Scientist: The target is tyrosinase: MNGPDPDRTEQFVDDVEAGRGGAMTDEVGVVTGELTVSTTLRPDGRADIAVQYTGAEEWYVLTGSPVPLPSAGLEALHRDILDRVRQGGGAQAG

The starting nanobody, numbered sequentially along its chain, is: QVQLVESGGGLVQAGGSLRLSCAASGYTSGILAMGWFRQAPGKEREGVAAMDLADDYALYADSVKGRFTISRDKGKNTVYLQMDSLKPEDTATYYCAAVVRYSRRIVEAQWGQGTQVTVSS

In silico complex, binder last:
């Protein structure tokens, strides 16, 4: 171990294949297929969750975002969001 | 480009029904999803119903579940919104929207002009 890891981040970003019914967004409604999810810690301690079609430039707000940061932390929230999007059915943040 | 034309709005008494239509034309092969949004005066636009056109999977806002049904002509890019048990709070301009992928980087929403639904008590 070469000292503290400087790559700690306030944000997690991962690609996911959405399940049937995809995810719900405030701007455009349902999105599905290959998606990229971003989960970002806000200065006020809540989390912003955004989704885009992978490779696209536009980001959409996942419906229900922002959410309170759970006690398990931002990475755990991000993984939960990825699981919900993978299950589909109009996944939401809340 | 994609063009969307809504029709079917109008004035109806509470408890009544209306059916909205939205026909898509132009670059329809790029359409990924279609749906309905509504906006009442002084309020933000909100999603009402959406359909993934790959398999016709339908999603609804909680406020309309059980009363509204989104449907589609089989194999076509015309979607409908059947609105039953209408309430005064459903009064709004209803917009059809389509999410269109033009290229790897360019995904855009296309919007119709809107159609007015007014529900009187």
């Amino acid at each position: 171990m070469n000292g503290p890891d400087p790559d700690r981040t306030e944000q997690f970003v991962d690609d996911v294949e959405a399940g049937r019914g995809g995810a719900m967004t405030d701007e455009v409604g349902v999105v599905t297929g290959e998606l990229t999810v971003s989960t970002t810690l806000r200065p006020d301690g809540r989390a912003d969750i955004a989704v885009q079609y992978t490779g696209a430039e536009e980001w959409y707000v996942l419906t229900g975002s922002p959410v309170p940061l759970p006690s398990a932390g931002l990475e755990a929230l991000h993984r939960d969001i990825l699981d919900r999007v993978r299950q589909g059915g109009g996944a939401q943040a809340g | 480009q994609v063009q969307l034309v809504e029709s079917g709005g109008g004035l109806v008494q509470a408890g009544g029904s209306l059916r909205l239509s939205c026909a898509a034309s132009g670059y329809t092969s790029g359409i990924l999803a279609m749906g309905w949004f509504r906006q009442a005066p002084g309020k933000e636009r909100e999603g009402v119903a959406a359909m993934d056109l790959a398999d016709d999977y339908a999603l609804y806002a909680d406020s309309v579940k059980g009363r509204f049904t989104i449907s589609r002509d089989k194999g076509k890019n015309t979607v409908y919104l059947q609105m039953d048990s209408l309430k005064p709070e459903d009064t709004a301009t209803y917009y059809c929207a389509a999410v269109v992928r033009y290229s790897r980087r360019i995904v855009e929403a296309q919007w119709g002009q809107g159609t007015q639904v007014t529900v009187s008590s």

Colleague: All structures and binding effects here are computed rather than measured, so they could be mistaken.

Scientist: Would you keep the binder's L59Y substitution or drop it?

Colleague: Drop it; predicted binding suffers badly. L59, in CDR2, rests against the target's M24, V30 and G90. With tyrosine there, the complex has no reliable pose. A large ring with a polar tip probably fits this greasy patch poorly.

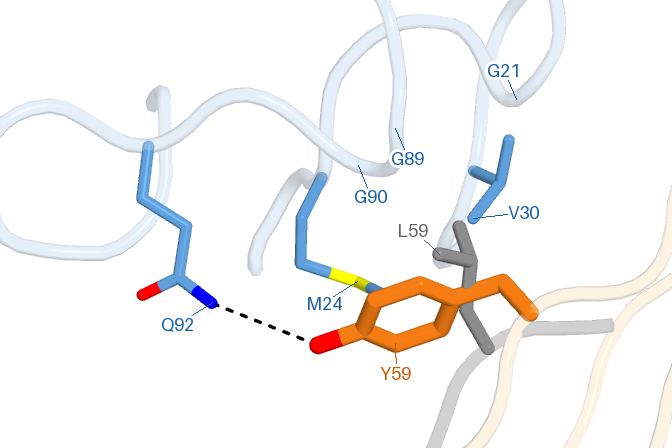
L59Y near target M24, V30 and G90, with the old side chain gray, the new one orange and the target's residues blue. Throughout, dashed lines are the polar contacts of just the one model drawn; the description keeps to bonds found in a majority of the models.

Scientist: In which direction does R105Y push binding?

Colleague: Sharply downward, in the prediction. R105, in CDR3, lies against the target's E57, forming a salt bridge and a backbone-to-backbone hydrogen bond. Tyrosine keeps the backbone bond and the packing but has no charge to offer the glutamate, which may explain the loss.

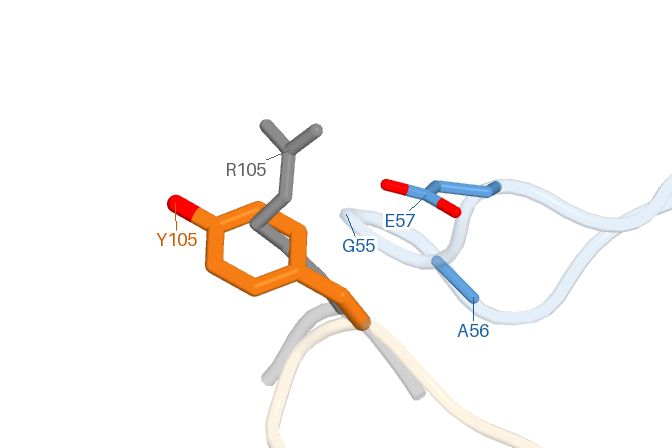
R105Y beside target G55, A56 and E57.

Scientist: What does L59F do to affinity for the target?

Colleague: It reduces the predicted affinity. Phenylalanine still touches the target's V30 but loses M24 and G90. Being hydrophobic is evidently not enough, and a flat ring seems to suit this spot less well than branched leucine.

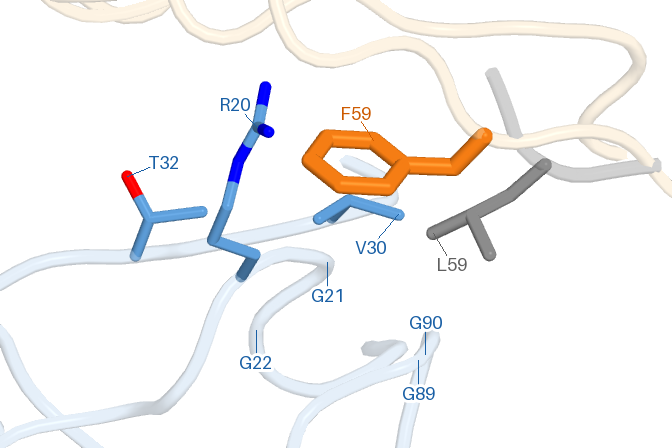
L59F near target V30, G89 and G90.

Scientist: Does L59M strengthen the binder's hold on the target?

Colleague: No, modelled binding gets weaker. Methionine keeps the target's V30 but trades M24 and G90 for G21 and G89, while the binder's Y57 loses its own contact with G89. The flexible chain may be intruding on its neighbor.

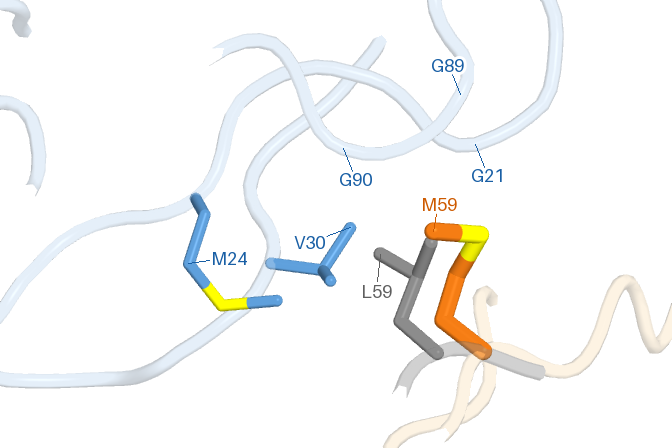
L59M among target G21, M24, V30, G89 and G90.

Scientist: Is Y57E one to keep or drop?

Colleague: Drop it; computed binding falls a long way. The binder's Y57, in CDR2, covers the target's R20, G21 and G89. Glutamate stays against R20 and G21 and gains a salt bridge to R20, and the binder's D52 adds a hydrogen bond to target T32. But the G89 contact goes, and the new polar bonds apparently can't replace the ring's broad surface.

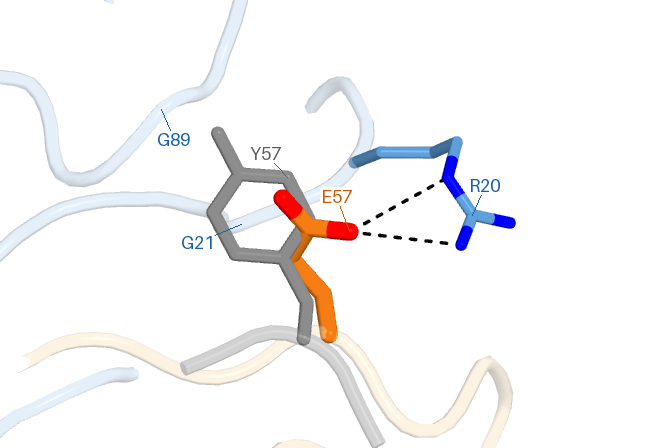
Y57E with target R20, G21 and G89.

Scientist: Which way does R105G move binding?

Colleague: Far downward, by the prediction, and no dependable pose remains. Glycine could in principle still make the backbone bond to the target's E57, but it removes the charge and the side-chain packing, and it probably loosens CDR3 too.

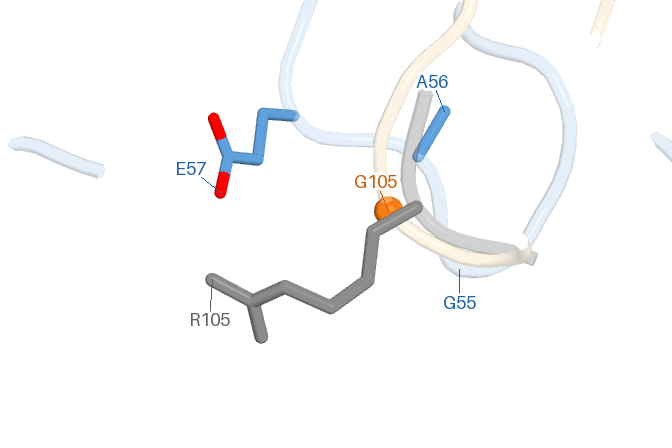
R105G near target G55, A56 and E57.

Scientist: How does L59D affect affinity?

Colleague: It greatly reduces the expected affinity. The placement of the binder becomes uncertain, so there are no new contacts to interpret. Putting a short, charged side chain where leucine meets the target's M24 and V30 probably costs both packing and the energy of shedding water.

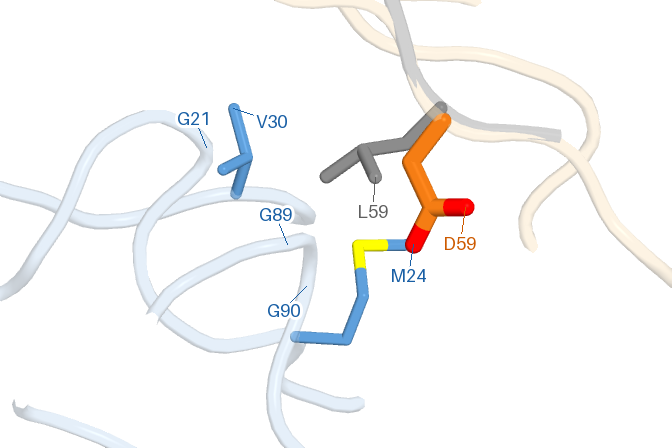
L59D laid onto the parent's pose, near target M24, V30 and G90.

Scientist: Does D55S tighten the binder's grip?

Colleague: Yes, it strengthens predicted binding, and this variant becomes the parent sequence. The binder's D55, in CDR2, has a salt bridge to the target's R20. Serine gives that up but still touches the arginine. The contacts alone don't explain the gain, though a smaller, neutral residue may sit more comfortably here.

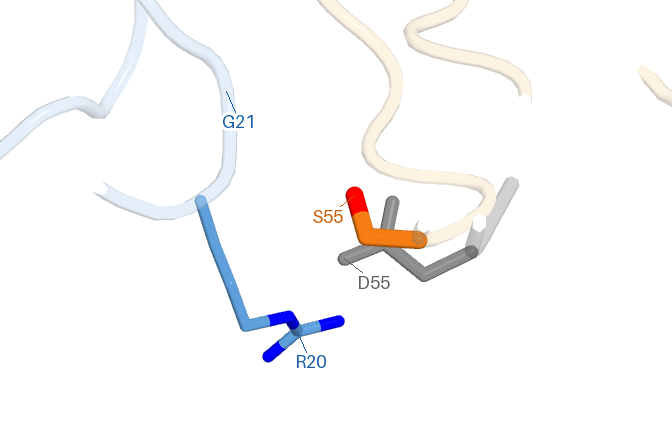
D55S beside target R20 and G21.

Scientist: Would you keep A109I or drop it?

Colleague: Drop it; modelled binding suffers. A109, in CDR3, only grazes the target's V28. Isoleucine makes fuller contact with it, and the binder's D52 now touches target V30. Those gains don't account for the result, so added contact is no guarantee of improvement.

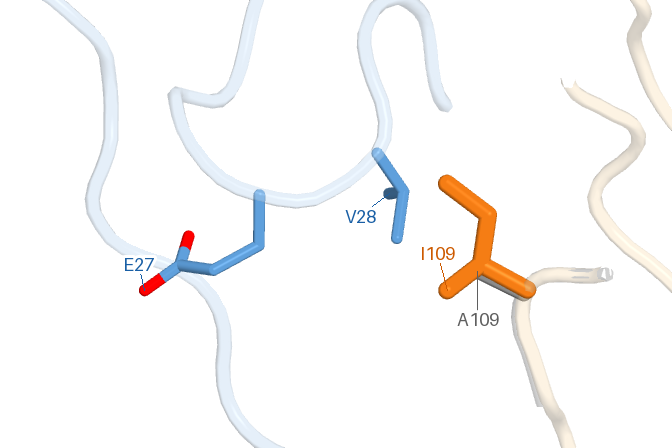
A109I next to target E27 and V28.

Scientist: In which direction does D52H take binding?

Colleague: Steeply downward, as computed. In the parent, D52 of CDR2 sits against the target's T32. The variant adopts a different pose, with histidine hydrogen bonding to target T9 and touching T9 and T40. The bulkier ring may not be tolerated in the original arrangement.

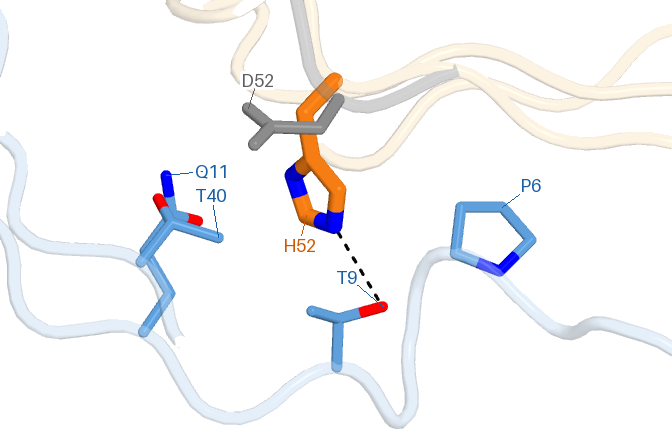
D52H near target P6, T9, Q11 and T40, with the old binder laid onto the new pose.

Scientist: What does S55G do to affinity?

Colleague: It raises the predicted affinity, so this variant is now the parent sequence. Where serine simply touches the target's R20, glycine hydrogen bonds to it through the backbone. The backbone of the binder's D56 also bonds to R20, and its D52 settles against target G21. Removing the side chain probably lets CDR2 bend and draw closer.

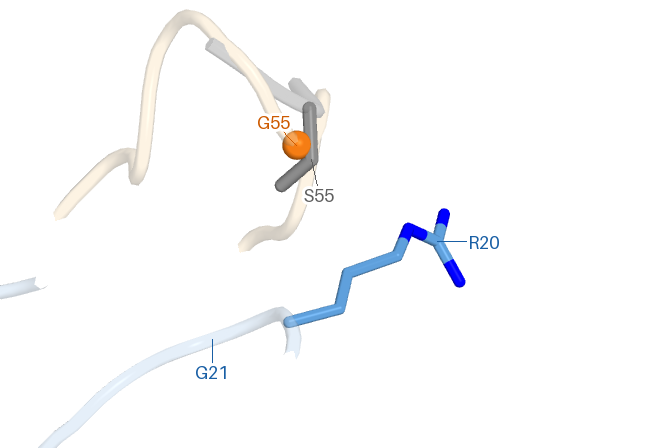
S55G with target R20 and G21.

Scientist: On this parent, does L59M strengthen the hold?

Colleague: No, predicted binding again gets weaker. Leucine now reaches the target's M24, V30, G89 and G90. Methionine exchanges M24 for G21 and keeps the rest, while the binder's A109 gains contact with target V28. Both methionine rounds lose M24, as phenylalanine does, which suggests that contact matters.

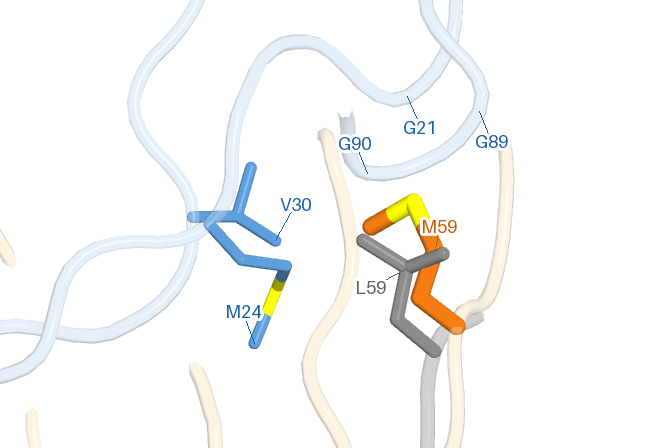
L59M among target G21, M24, V30, G89 and G90.

Scientist: Keep or drop D52E?

Colleague: Drop it; expected binding suffers heavily. The binder's D52 now hydrogen bonds to the backbone of target G21 and lies against G21 and T32. Glutamate retains the bond and the T32 contact but no longer packs against G21, and the binder's D56 loses its backbone bond to target R20. The charge is unchanged, so the extra length probably displaces the loop.

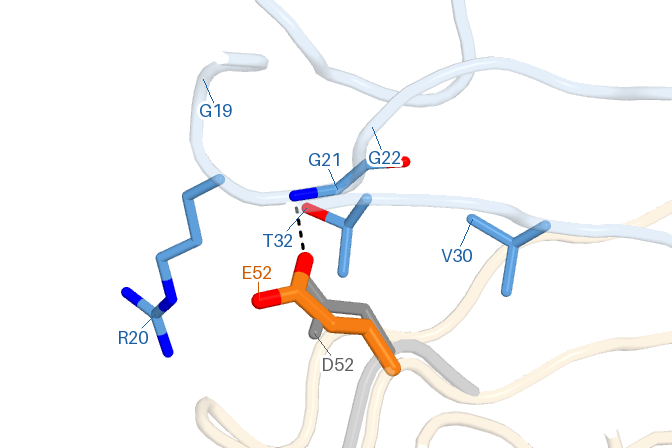
D52E near target R20, G21 and T32.

Scientist: Where does G55N push binding?

Colleague: Well downward, in the model. Asparagine touches the target's R20, but the backbone bonds to that arginine from binder positions 55 and 56 disappear, as does the packing of binder D52 against target G21. Restoring a side chain seems to undo the close approach glycine allows.

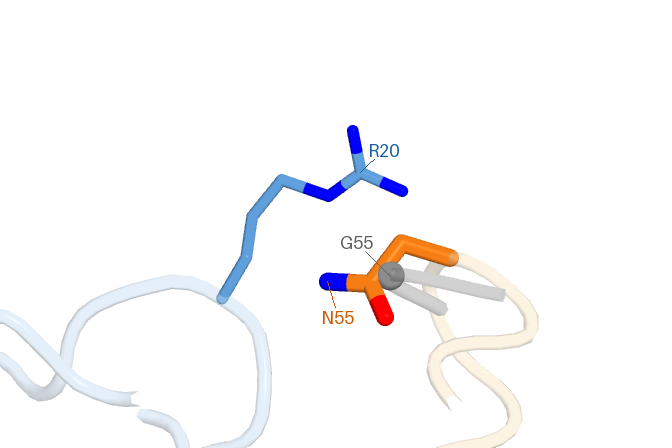
G55N beside target R20.

Scientist: What happens to affinity with D52T?

Colleague: Predicted affinity drops greatly, and no trustworthy pose emerges. Threonine is similar in size to aspartate, but branched and neutral, and may be unable to reproduce its bond to the backbone of target G21. Taken with histidine and glutamate, this suggests the site needs both aspartate's shape and its chemistry.

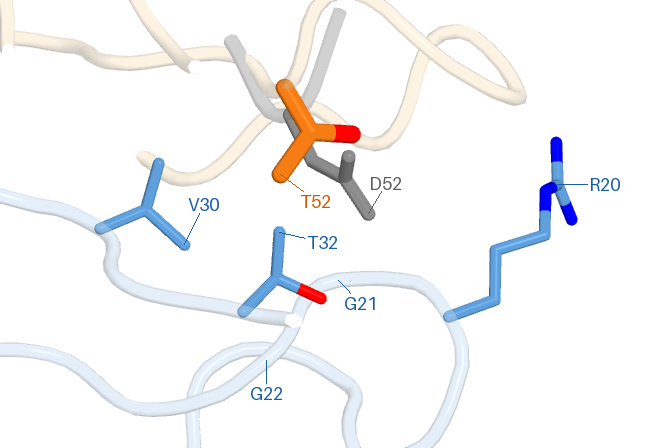
D52T laid onto the parent's pose, near target R20, G21 and T32.

Scientist: Does Y57N make the binder hold on more firmly?

Colleague: No, computed binding gets much weaker. Asparagine hydrogen bonds to the target's R20 and still touches R20 and G21, but like glutamate it misses G89. The binder's D52 also loses its bond and packing with G21, and its D56 loses the backbone bond to R20. The tyrosine ring may help brace this whole stretch of CDR2.

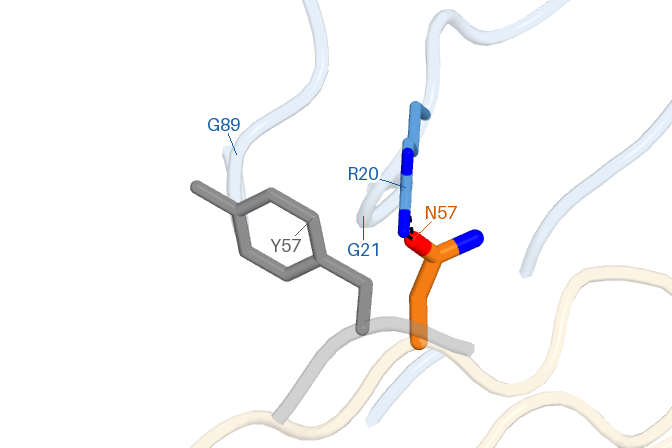
Y57N with target R20, G21 and G89.

Scientist: Would you carry G55M forward or drop it?

Colleague: Drop it; predicted binding is far worse. Methionine preserves the backbone bond to the target's R20 and adds packing against it, yet the binder's D56 loses its bond to that arginine. Asparagine loses it too, consistent with a loop that sits best with no side chain at 55.

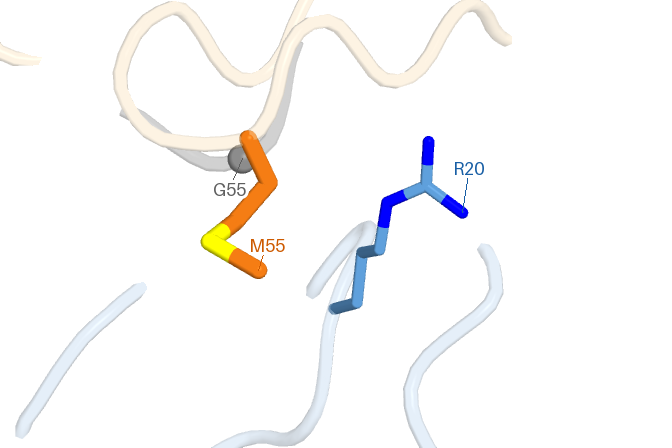
G55M beside target R20.

Scientist: In which direction does R105K shift binding?

Colleague: Nowhere much; predicted binding stays put, and the parent sequence keeps arginine. Lysine retains the backbone bond and packing with the target's E57, though not the salt bridge. Tyrosine has those same contacts and fares far worse, so a long, positive side chain near the glutamate may matter more than the bridge itself.

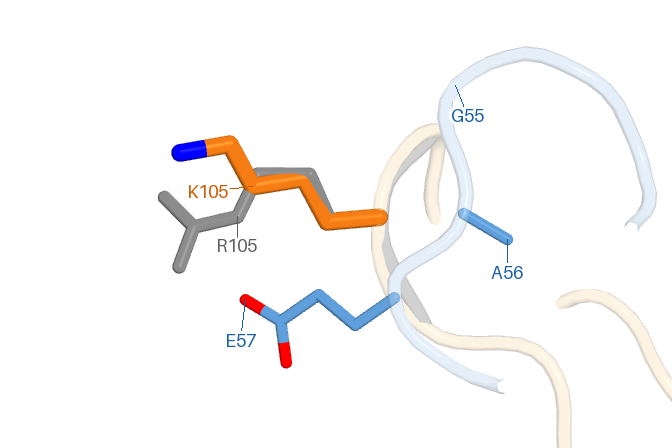
R105K near target G55, A56 and E57.

Scientist: What does V107K do to affinity?

Colleague: It sharply reduces the modelled affinity and leaves the pose unresolved. V107, in CDR3, nestles against the target's Y53 and A56. A long, charged lysine is probably a poor match for that compact, nonpolar contact.

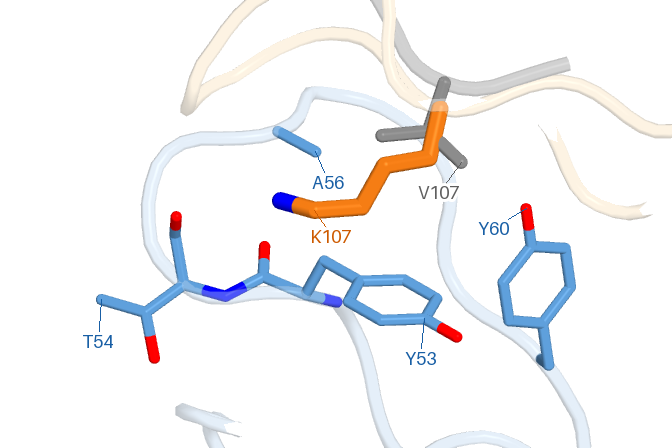
V107K laid onto the parent's pose, near target Y53, T54, A56 and Y60.

Scientist: Which design comes out best overall?

Colleague: The one with glycine at binder position 55, reached through D55S and then S55G. That is its only difference from the start, yet its predicted binding is far better, with a confidently modelled interface.

Its sequence is: QVQLVESGGGLVQAGGSLRLSCAASGYTSGILAMGWFRQAPGKEREGVAAMDLAGDYALYADSVKGRFTISRDKGKNTVYLQMDSLKPEDTATYYCAAVVRYSRRIVEAQWGQGTQVTVSS

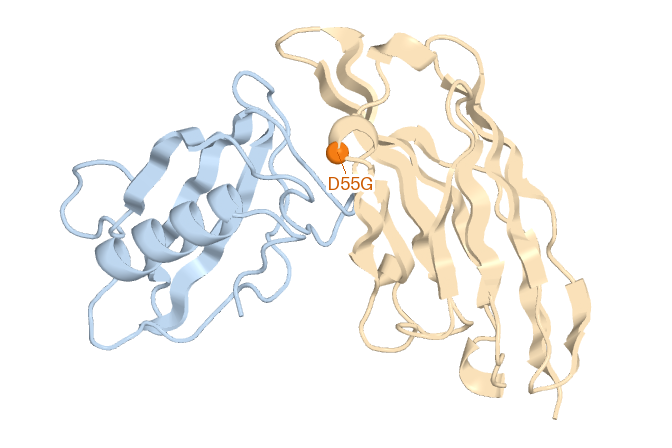
The final complex, with the target pale blue, the binder pale orange and the position that differs from the start shown as orange spheres.

Scientist: So what does this target want from a binder?

Colleague: The predictions favor a CDR2 that fits closely against the target's R20 and G21. That means glycine at binder position 55, which appears to let the backbone at 55 and 56 bond to R20, and aspartate at 52 to meet target G21 and T32. They also favor tyrosine at 57, spanning target R20, G21 and G89, and leucine at 59, reaching target M24 and V30.

In CDR3, they favor arginine or lysine at 105 beside the target's E57, valine at 107 against its Y53 and A56, and alanine over isoleucine at 109. Other binder positions contribute but are never varied: L32, F37, A50 and V99 pack around target V28, V30 and Y53, while R101 and R104 bond to the backbone of target T54 and A56.

The predictions argue against rings or methionine at 59, charge at 59 or 107, any side chain tried at 55, and replacing aspartate at 52 or the positive residue at 105. They also discourage trading the ring at 57 for a polar bond to R20. Around that arginine, a close fit appears to count for more than a salt bridge.